A helical minibinder against the amidohydrolase PncC

A threonine offered its hydroxyl group amid the leucines, valines and phenylalanines of a largely helical surface on bacterial nicotinamide-nucleotide amidohydrolase, PncC. This surface, bordered by charged side chains, was the site addressed by a 65-residue minibinder. All structures and outcomes described here came from computation, and none from an experiment.

Target sequence: MAFPGRGFAGADPIMKEKKEKANLVDDLSRKVLAEARAGGLTISCAESCTGGLLAGAITDIAGSSDVFAGGVISYSNRSKSMVLKVPKELIREHGAVSEECALAMARGAMDLFESDVACSVTGIAGPGGATPGKPVGLVWFALVSRSGGKTFAEFFKGNRRAIREMAVVFALTEMVAALKRARGVGHAG

Starting binder sequence: DRERAERAYIEALDQLDRNFRSRPGATWDQLEANMRQLRREFLRMLGDGYSAEAIIAMAERLGRQ

A model of the two together, with the target as the first chain:
Amino acid sequence: MAFPGRGFAGADPIMKEKKEKANLVDDLSRKVLAEARAGGLTISCAESCTGGLLAGAITDIAGSSDVFAGGVISYSNRSKSMVLKVPKELIREHGAVSEECALAMARGAMDLFESDVACSVTGIAGPGGATPGKPVGLVWFALVSRSGGKTFAEFFKGNRRAIREMAVVFALTEMVAALKRARGVGHAG
Amino acid sequence: DRERAERAYIEALDQLDRNFRSRPGATWDQLEANMRQLRREFLRMLGDGYSAEAIIAMAERLGRQ
Repeated sequence: MAFPGRGFAGADPIMKEKKEKANLVDDLSRKVLAEARAGGLTISCAESCTGGLLAGAITDIAGSSDVFAGGVISYSNRSKSMVLKVPKELIREHGAVSEECALAMARGAMDLFESDVACSVTGIAGPGGATPGKPVGLVWFALVSRSGGKTFAEFFKGNRRAIREMAVVFALTEMVAALKRARGVGHAG
Repeated sequence: DRERAERAYIEALDQLDRNFRSRPGATWDQLEANMRQLRREFLRMLGDGYSAEAIIAMAERLGRQ
């Protein structure tokens, strides 16, 4: 009869290495949650090209439900209108990958979840989906709060996975900035 | 190495926050501009393969502003 003990140095090295690695997305997600908690603020998100990776990053951190109200994966134009109340005419006129659509998506998430801050992500992760004037790697973001909103456009190089990862890093970083402003850390310009 | 660059990015964000909190007269607009400059260079590095040393140097420069 053998006792199932701890292995000799016997943890699978891959499992041990995975548990010990900090990663960038986890660290940024912890910063987002810390800012929200410090300000007594709730957060939400609206995703298209990132497909739930942003919400996934936030919810990977234990205790995120304290401040994360939820998110929407509005992957189709129809879902943007049905769930986030993005006007159909807006999408028809400007496209889903646009400043106007990103802003409407973020406002839609903020309203739906009654959150204090919301982030939206809509873009072209590729390899297809480019249109005239909108190449693969173009991603629009919006950060909205009660006091207003900001939008950003970025062009990311790389394959589909790299573009989606960089979009998540971008979004998490800007959520940190938006939460710091919303909680009133320091003087606003 | 990518891991070094990622750690440098996180430390640089922390340094920007510490500088903001400790400096009389610091403004939100300057903190946000510095964070965005750091983010932009970091993401460009991930796409183009620049070194962690460039991110560290930028963070030190931004921390002195």

The binder's first helix lay against target residues L24, L28 and K31, while its second followed the target helix running from M166 to R181. Each round altered the best design so far, called the current lead, and was judged against it.

The first round made Y9->W in the binder's first helix, where the tyrosine rested on target L24 and L28 and formed a hydrogen bond with the threonine, T173. The predicted effect was strongly negative, and the binder could no longer be placed reliably. The indole was probably too bulky, or unable to reproduce the hydrogen bond.

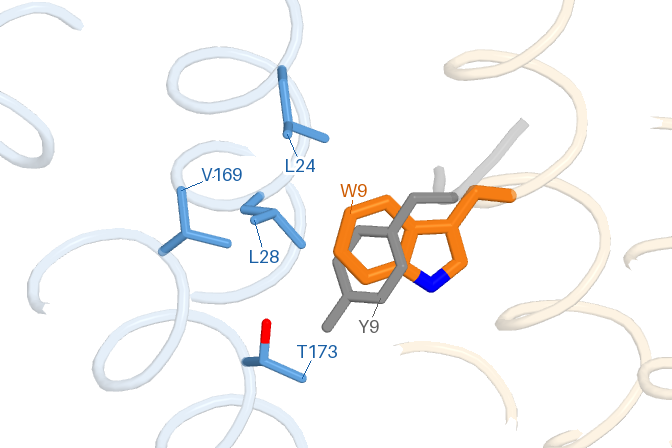
Binder Y9->W is shown with the old side chain gray, the new one orange, and target L24, L28, V169 and T173 blue. Each close-up shows one of several predicted models, with close polar atoms joined by dashes; the description keeps to bonds found in a majority of the models.

Round two combined R36->N and L43->M in the second helix. The arginine lay on target F152 near K150 and formed a salt bridge with E174; the leucine covered target F156, M166, V169 and F170. The pair was expected to hurt. Methionine kept the leucine's partners, but the short asparagine only grazed F152 and E174. Losing that salt bridge may have mattered, although binder R2 and L46 also lost contacts.

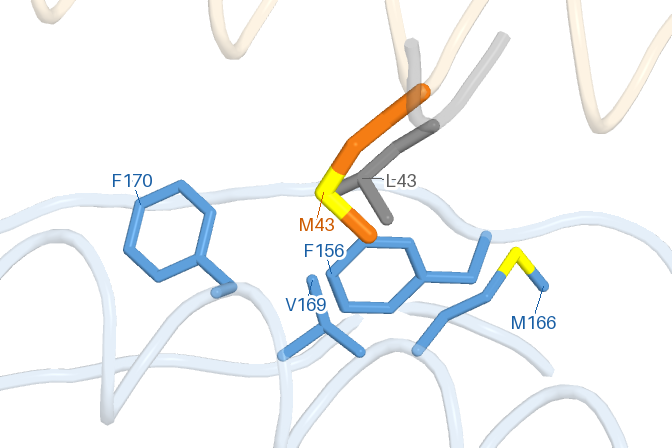
Binder L43->M is shown among target F156, M166, V169 and F170.

In round three, D17->N and F20->M altered the first helix. The aspartate paired with target K180, close to the like-charged E35, and the phenylalanine leaned on target V185 and G186. These substitutions were expected to hurt badly, and no dependable binding arrangement emerged. Removing a charge and a ring together may have loosened this end of the helix.

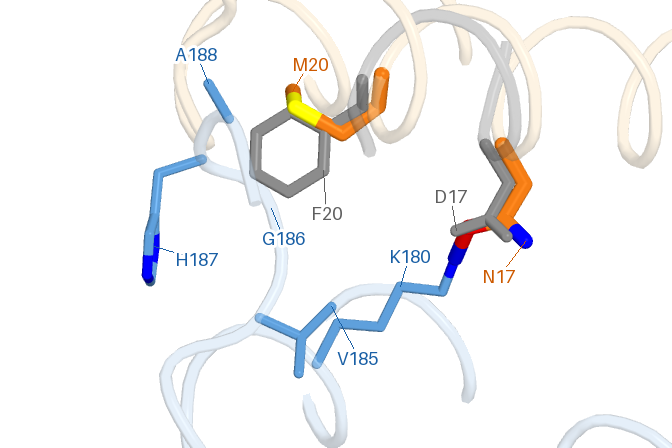
Binder F20->M and D17->N appear beside target K180, V185 and G186.

Round four tried E3->T and R21->F in the same helix. The glutamate had no regular partner, while the arginine sat near the positive charges of target K180 and R183. The predicted effect was sharply negative, leaving the binder's position uncertain. The original contacts did not explain this.

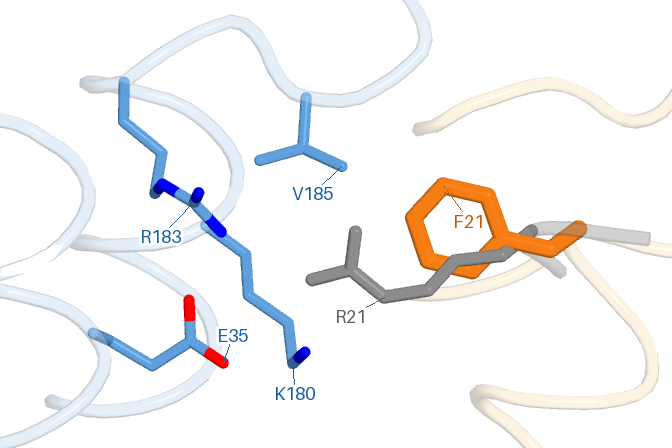
Binder R21->F is drawn with target E35, K180, R183 and V185.

Round five introduced L13->Y at a first-helix position that only brushed target L28 and K31. It was expected to hurt considerably. The tyrosine reached target K31, T173 and V176 and hydrogen-bonded to the T173 backbone, but binder M35 lost its hold on V176, and binder R2 its salt bridge with target E165. The larger ring seemed to gain its contacts by disturbing the surrounding fit.

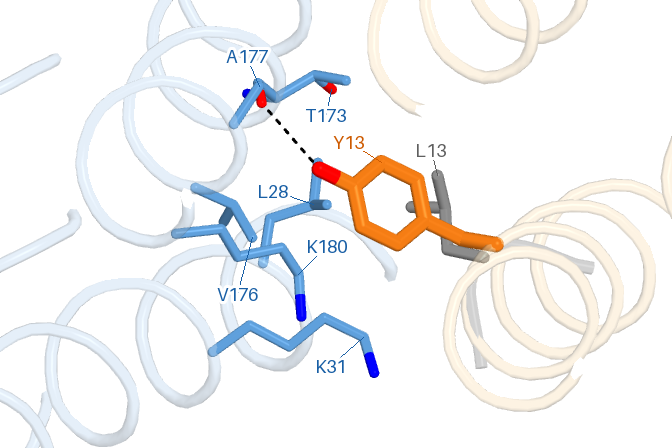
Binder L13->Y is shown with target L28, K31, T173 and V176.

In round six, R21->Y alone replaced the binder arginine near target K180 and R183. The predicted effect was about neutral, and the starting design remained the current lead. The tyrosine just skimmed R183, while binder L46 slipped off target M166. Since an aromatic ring was tolerated here, the loss in round four may have come from E3->T or from phenylalanine's lack of a hydroxyl.

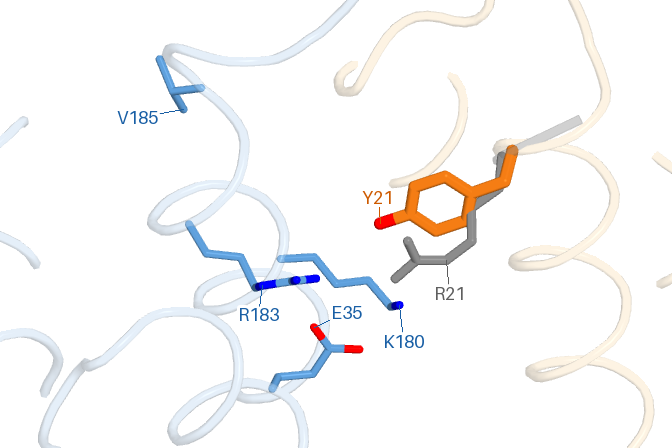
Binder R21->Y appears near target E35, K180, R183 and V185.

Round seven paired M35->L with L46->E in the second helix, where the methionine contacted target V176 and A177 and the leucine contacted target M166. Together they were expected to hurt severely. No trustworthy placement was found. A branched side chain might have fitted position 35 poorly, or a carboxylate might have been unwelcome beside the nonpolar M166.

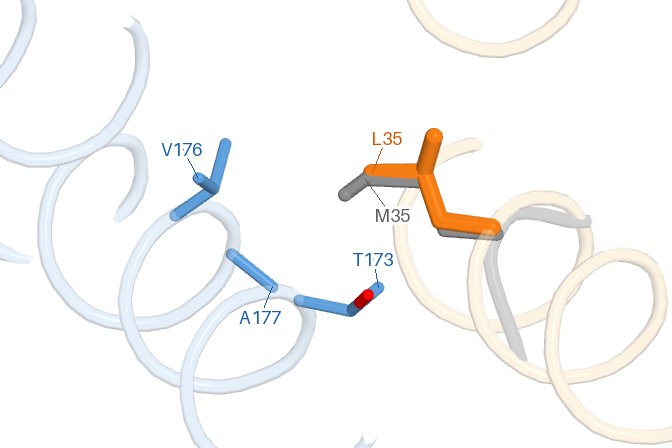
Binder M35->L, laid onto the earlier design's pose, is shown with target T173, V176 and A177.

Round eight made M35->Y, changing the same binder methionine over target V176 and A177. This was expected to help, and the variant became the current lead. The tyrosine kept both partners, and its broad, rigid ring plausibly covered these small side chains better. Elsewhere, binder R21 moved away from the like charge of target R183, and binder R2 and L46 lost their contacts, which suggested that neither contact was essential.

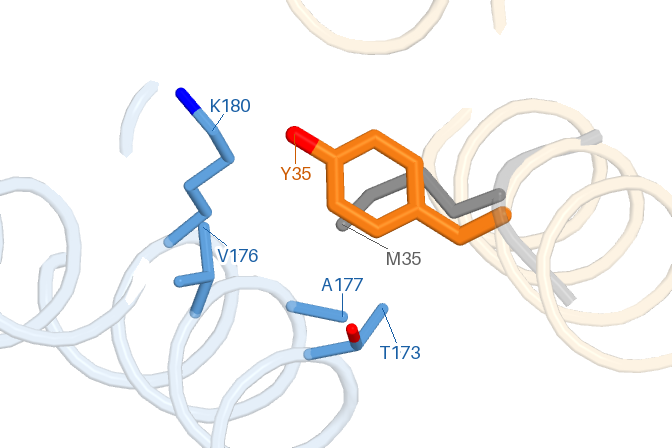
Binder M35->Y is drawn against target T173, V176, A177 and K180.

Round nine brought R36->K and F42->D to the second helix. The arginine now merely neighboured target K150, and the phenylalanine rested on target L24. The predicted effect was heavily negative, with no reliable model of the complex. Lysine preserved the charge, so placing an aspartate against a leucine was the likelier cause, though it was not tested alone.

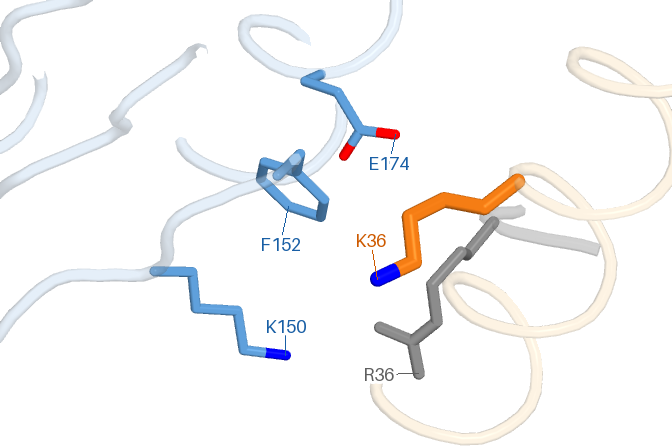
Binder R36->K is shown beside target K150, F152 and E174.

In round ten, L31->E replaced a second-helix leucine that lightly touched target K180. It was expected to make little difference and was not kept. The glutamate found no lasting partner, while binder Y35 lost contact with target A177 and binder R40 lost a salt bridge to target E154. A nearby opposite charge was apparently not enough to create an ion pair.

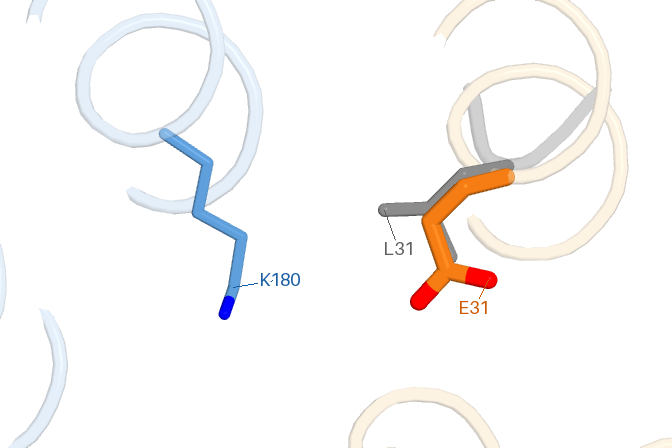
Binder L31->E appears with target K180.

Round eleven made Y9->F and D14->E in the first helix. The tyrosine engaged target L24, L28 and T173, and the aspartate paired with target K31. A large negative effect was predicted. The glutamate kept the salt bridge and the phenylalanine kept both leucines, but the hydrogen bond to T173 was gone. This pointed to the tyrosine hydroxyl, without excluding a cost from the longer acid.

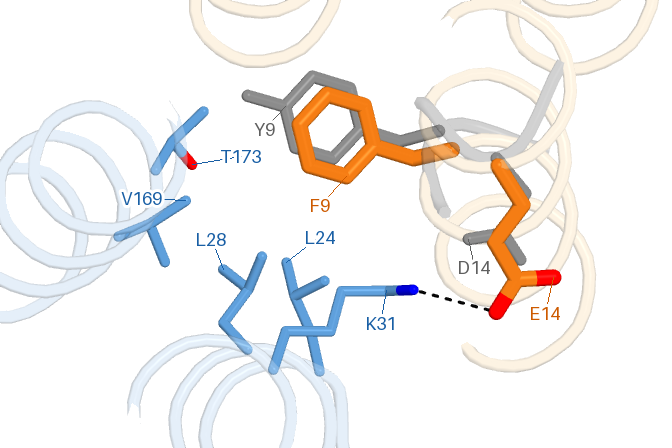
Binder Y9->F and D14->E are shown with target L24, L28, K31 and T173.

Round twelve combined Q37->D in the second helix with Y50->H in a binder loop, and neither original residue consistently met the target. The predicted effect was positive, so both entered the current lead. The new residues also stayed clear of the interface. Contacts offered no explanation, though an effect on the binder's own fold was possible.

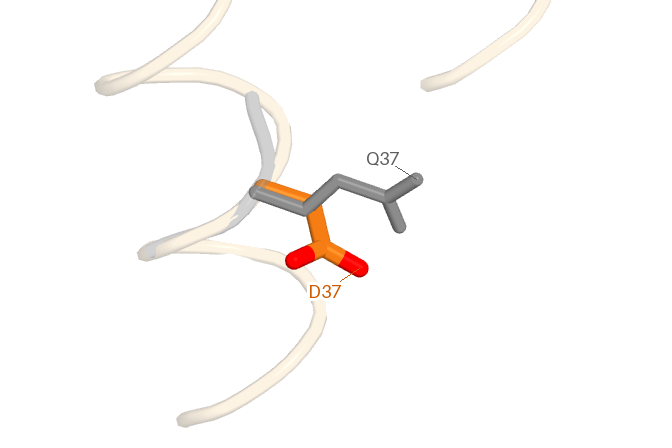
Binder Q37->D is shown with no target residue close enough to be drawn.

In round thirteen, W28->L and G47->A changed opposite ends of the second helix. The tryptophan lay along target K180 and R181, and the glycine scarcely reached target K157 and M166. The pair was expected to help and was carried forward. Leucine retained the tryptophan's partners, and alanine set its methyl group on M166. Binder F20 also settled onto target V185, and binder L31 onto target K180. Closer seating and alanine's preference for helices could both have contributed.

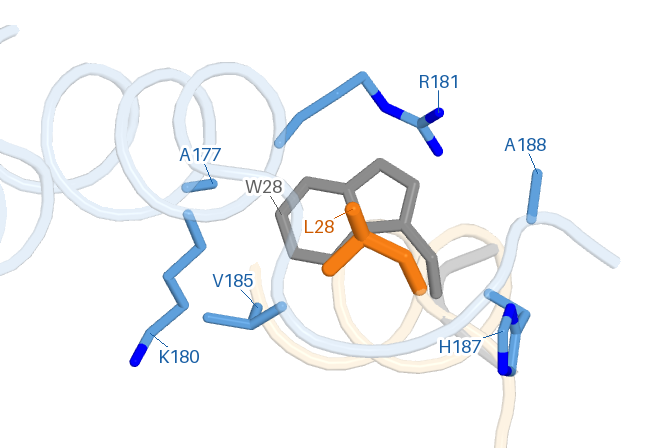
Binder W28->L is drawn with target A177, K180, R181 and V185.

Round fourteen tried E3->R and F42->M. The binder glutamate grazed target K21 and A22, while the phenylalanine pressed on target L24. Here the predicted effect was negative. The arginine only brushed A22, the methionine hardly met L24, and binder A47 left target M166. Thinner nonpolar packing may have outweighed the new contacts from binder L13 and D17 to target K31.

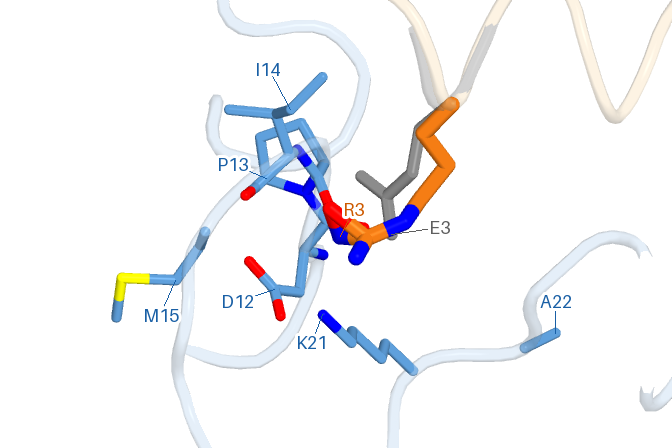
Binder E3->R, with the old binder laid onto the new pose, appears near target M15, K21 and A22.

Round fifteen joined Y9->H to L28->I. Binder Y9 held target L24, L28 and T173, while the binder's own L28 lay on target K180 and R181. The combination was expected to hurt greatly. Isoleucine preserved the leucine's contacts, but histidine kept only L24, and binder A47 lost target M166. The shorter ring at position 9 probably could not span the leucines and the threonine.

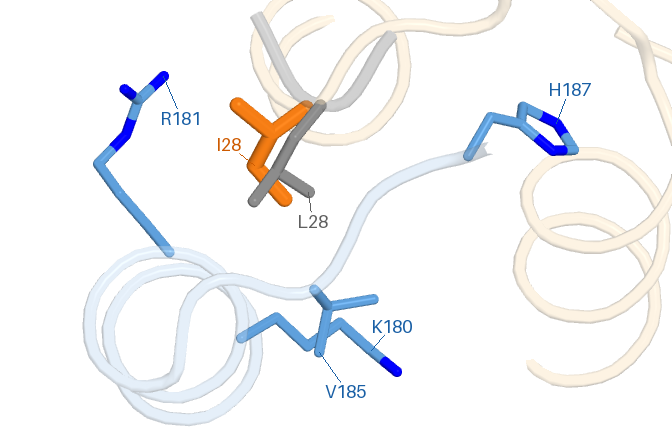
Binder L28->I is shown against target K180, R181, V185 and H187.

Round sixteen made L13->Y together with T27->P. The binder leucine made glancing contact with target L28, K31 and T173, and the loop threonine rested on target G189. The predicted effect was strongly negative. Proline lost the loop contact, and the tyrosine pushed onto target K31, T173 and V176. Although binder Y35 and L43 gained contacts, binder Y9 and I10 both came off target L28. As in round five, crowding at position 13 seemed likely.

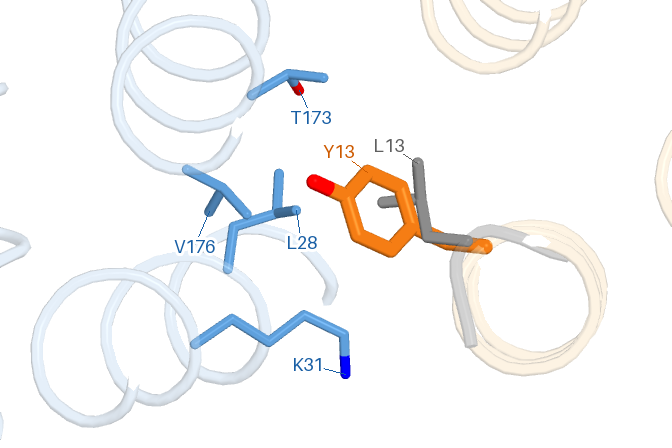
Binder L13->Y appears among target L28, K31, T173 and V176.

In round seventeen, R39->F and A47->V altered the second helix. The arginine stretched across target F170 and T173 to a salt bridge with E174, and the alanine touched target M166. These substitutions were expected to hurt substantially. The phenylalanine lay instead on target F156, V169 and F170, while binder L43 gave up V169 and F170. Valine found no stable contact, and binder D48 lost its pairing with target K157. The new ring appeared to compete for a patch that was already occupied.

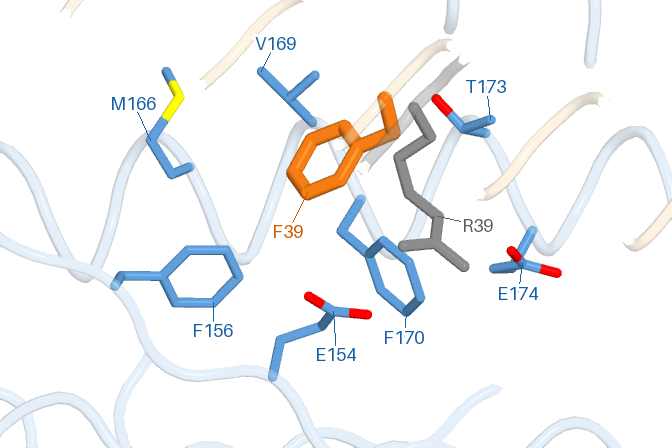
Binder R39->F is drawn with target F156, V169, F170 and E174.

Round eighteen tested E6->Y and T27->H, where the first-helix glutamate lay against target L24 and the loop threonine against target G189. A negative effect was predicted. Tyrosine kept L24, but histidine only skimmed target H187 to G189, and target K31 exchanged binder I10 for L13 and D17. The looser loop contact or this shift along the first helix may have been responsible.

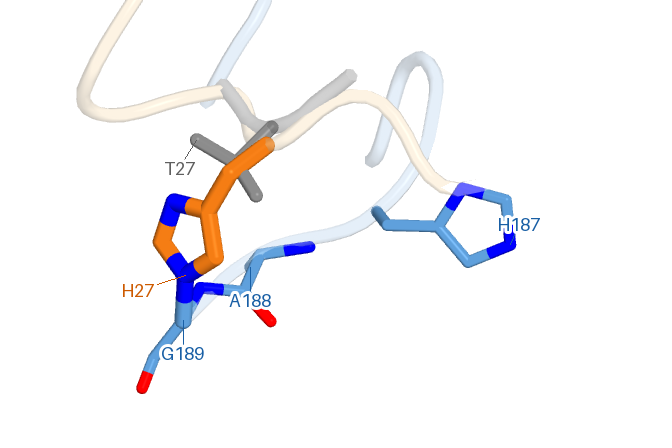
Binder T27->H is shown beside target H187, A188 and G189.

The best design overall was the lead from round thirteen, carrying W28->L, M35->Y, Q37->D, G47->A and Y50->H. Its interface was modelled with confidence, and the combined predicted effect relative to the start was strongly positive.

Final binder sequence: DRERAERAYIEALDQLDRNFRSRPGATLDQLEANYRDLRREFLRMLADGHSAEAIIAMAERLGRQ

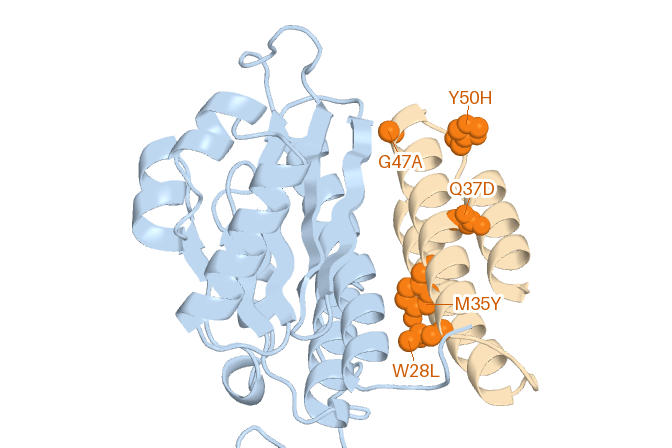
The whole final complex is shown with the target pale blue, the binder pale orange, and side chains that differ from the start as orange spheres.

For this target, the predictions favored a tyrosine at binder position 9, with its ring on target L24 and L28 and its hydroxyl at T173. Around it they favored nonpolar packing from binder I10 and F42 on the leucine patch, and from binder L43 on target M166, V169 and F170. Tyrosine suited position 35, over target V176 and A177, and was the only gain traced to a single substitution. Leucine at binder position 28 and alanine at 47 were favored as a pair, as were D37 and H50 away from the interface.

The preferred design also kept complementary charges, with binder D14, D17, R39 and D48 meeting target K31, K180, E174 and K157, respectively, and binder D29 and E32 meeting target R181. The predictions argued against replacing binder Y9 or enlarging L13 to tyrosine and, on the evidence of paired substitutions, against an aromatic ring at position 39 or an acid at 42 or 46. Added contacts were disfavored when they displaced neighbouring side chains from the nonpolar centre of the site.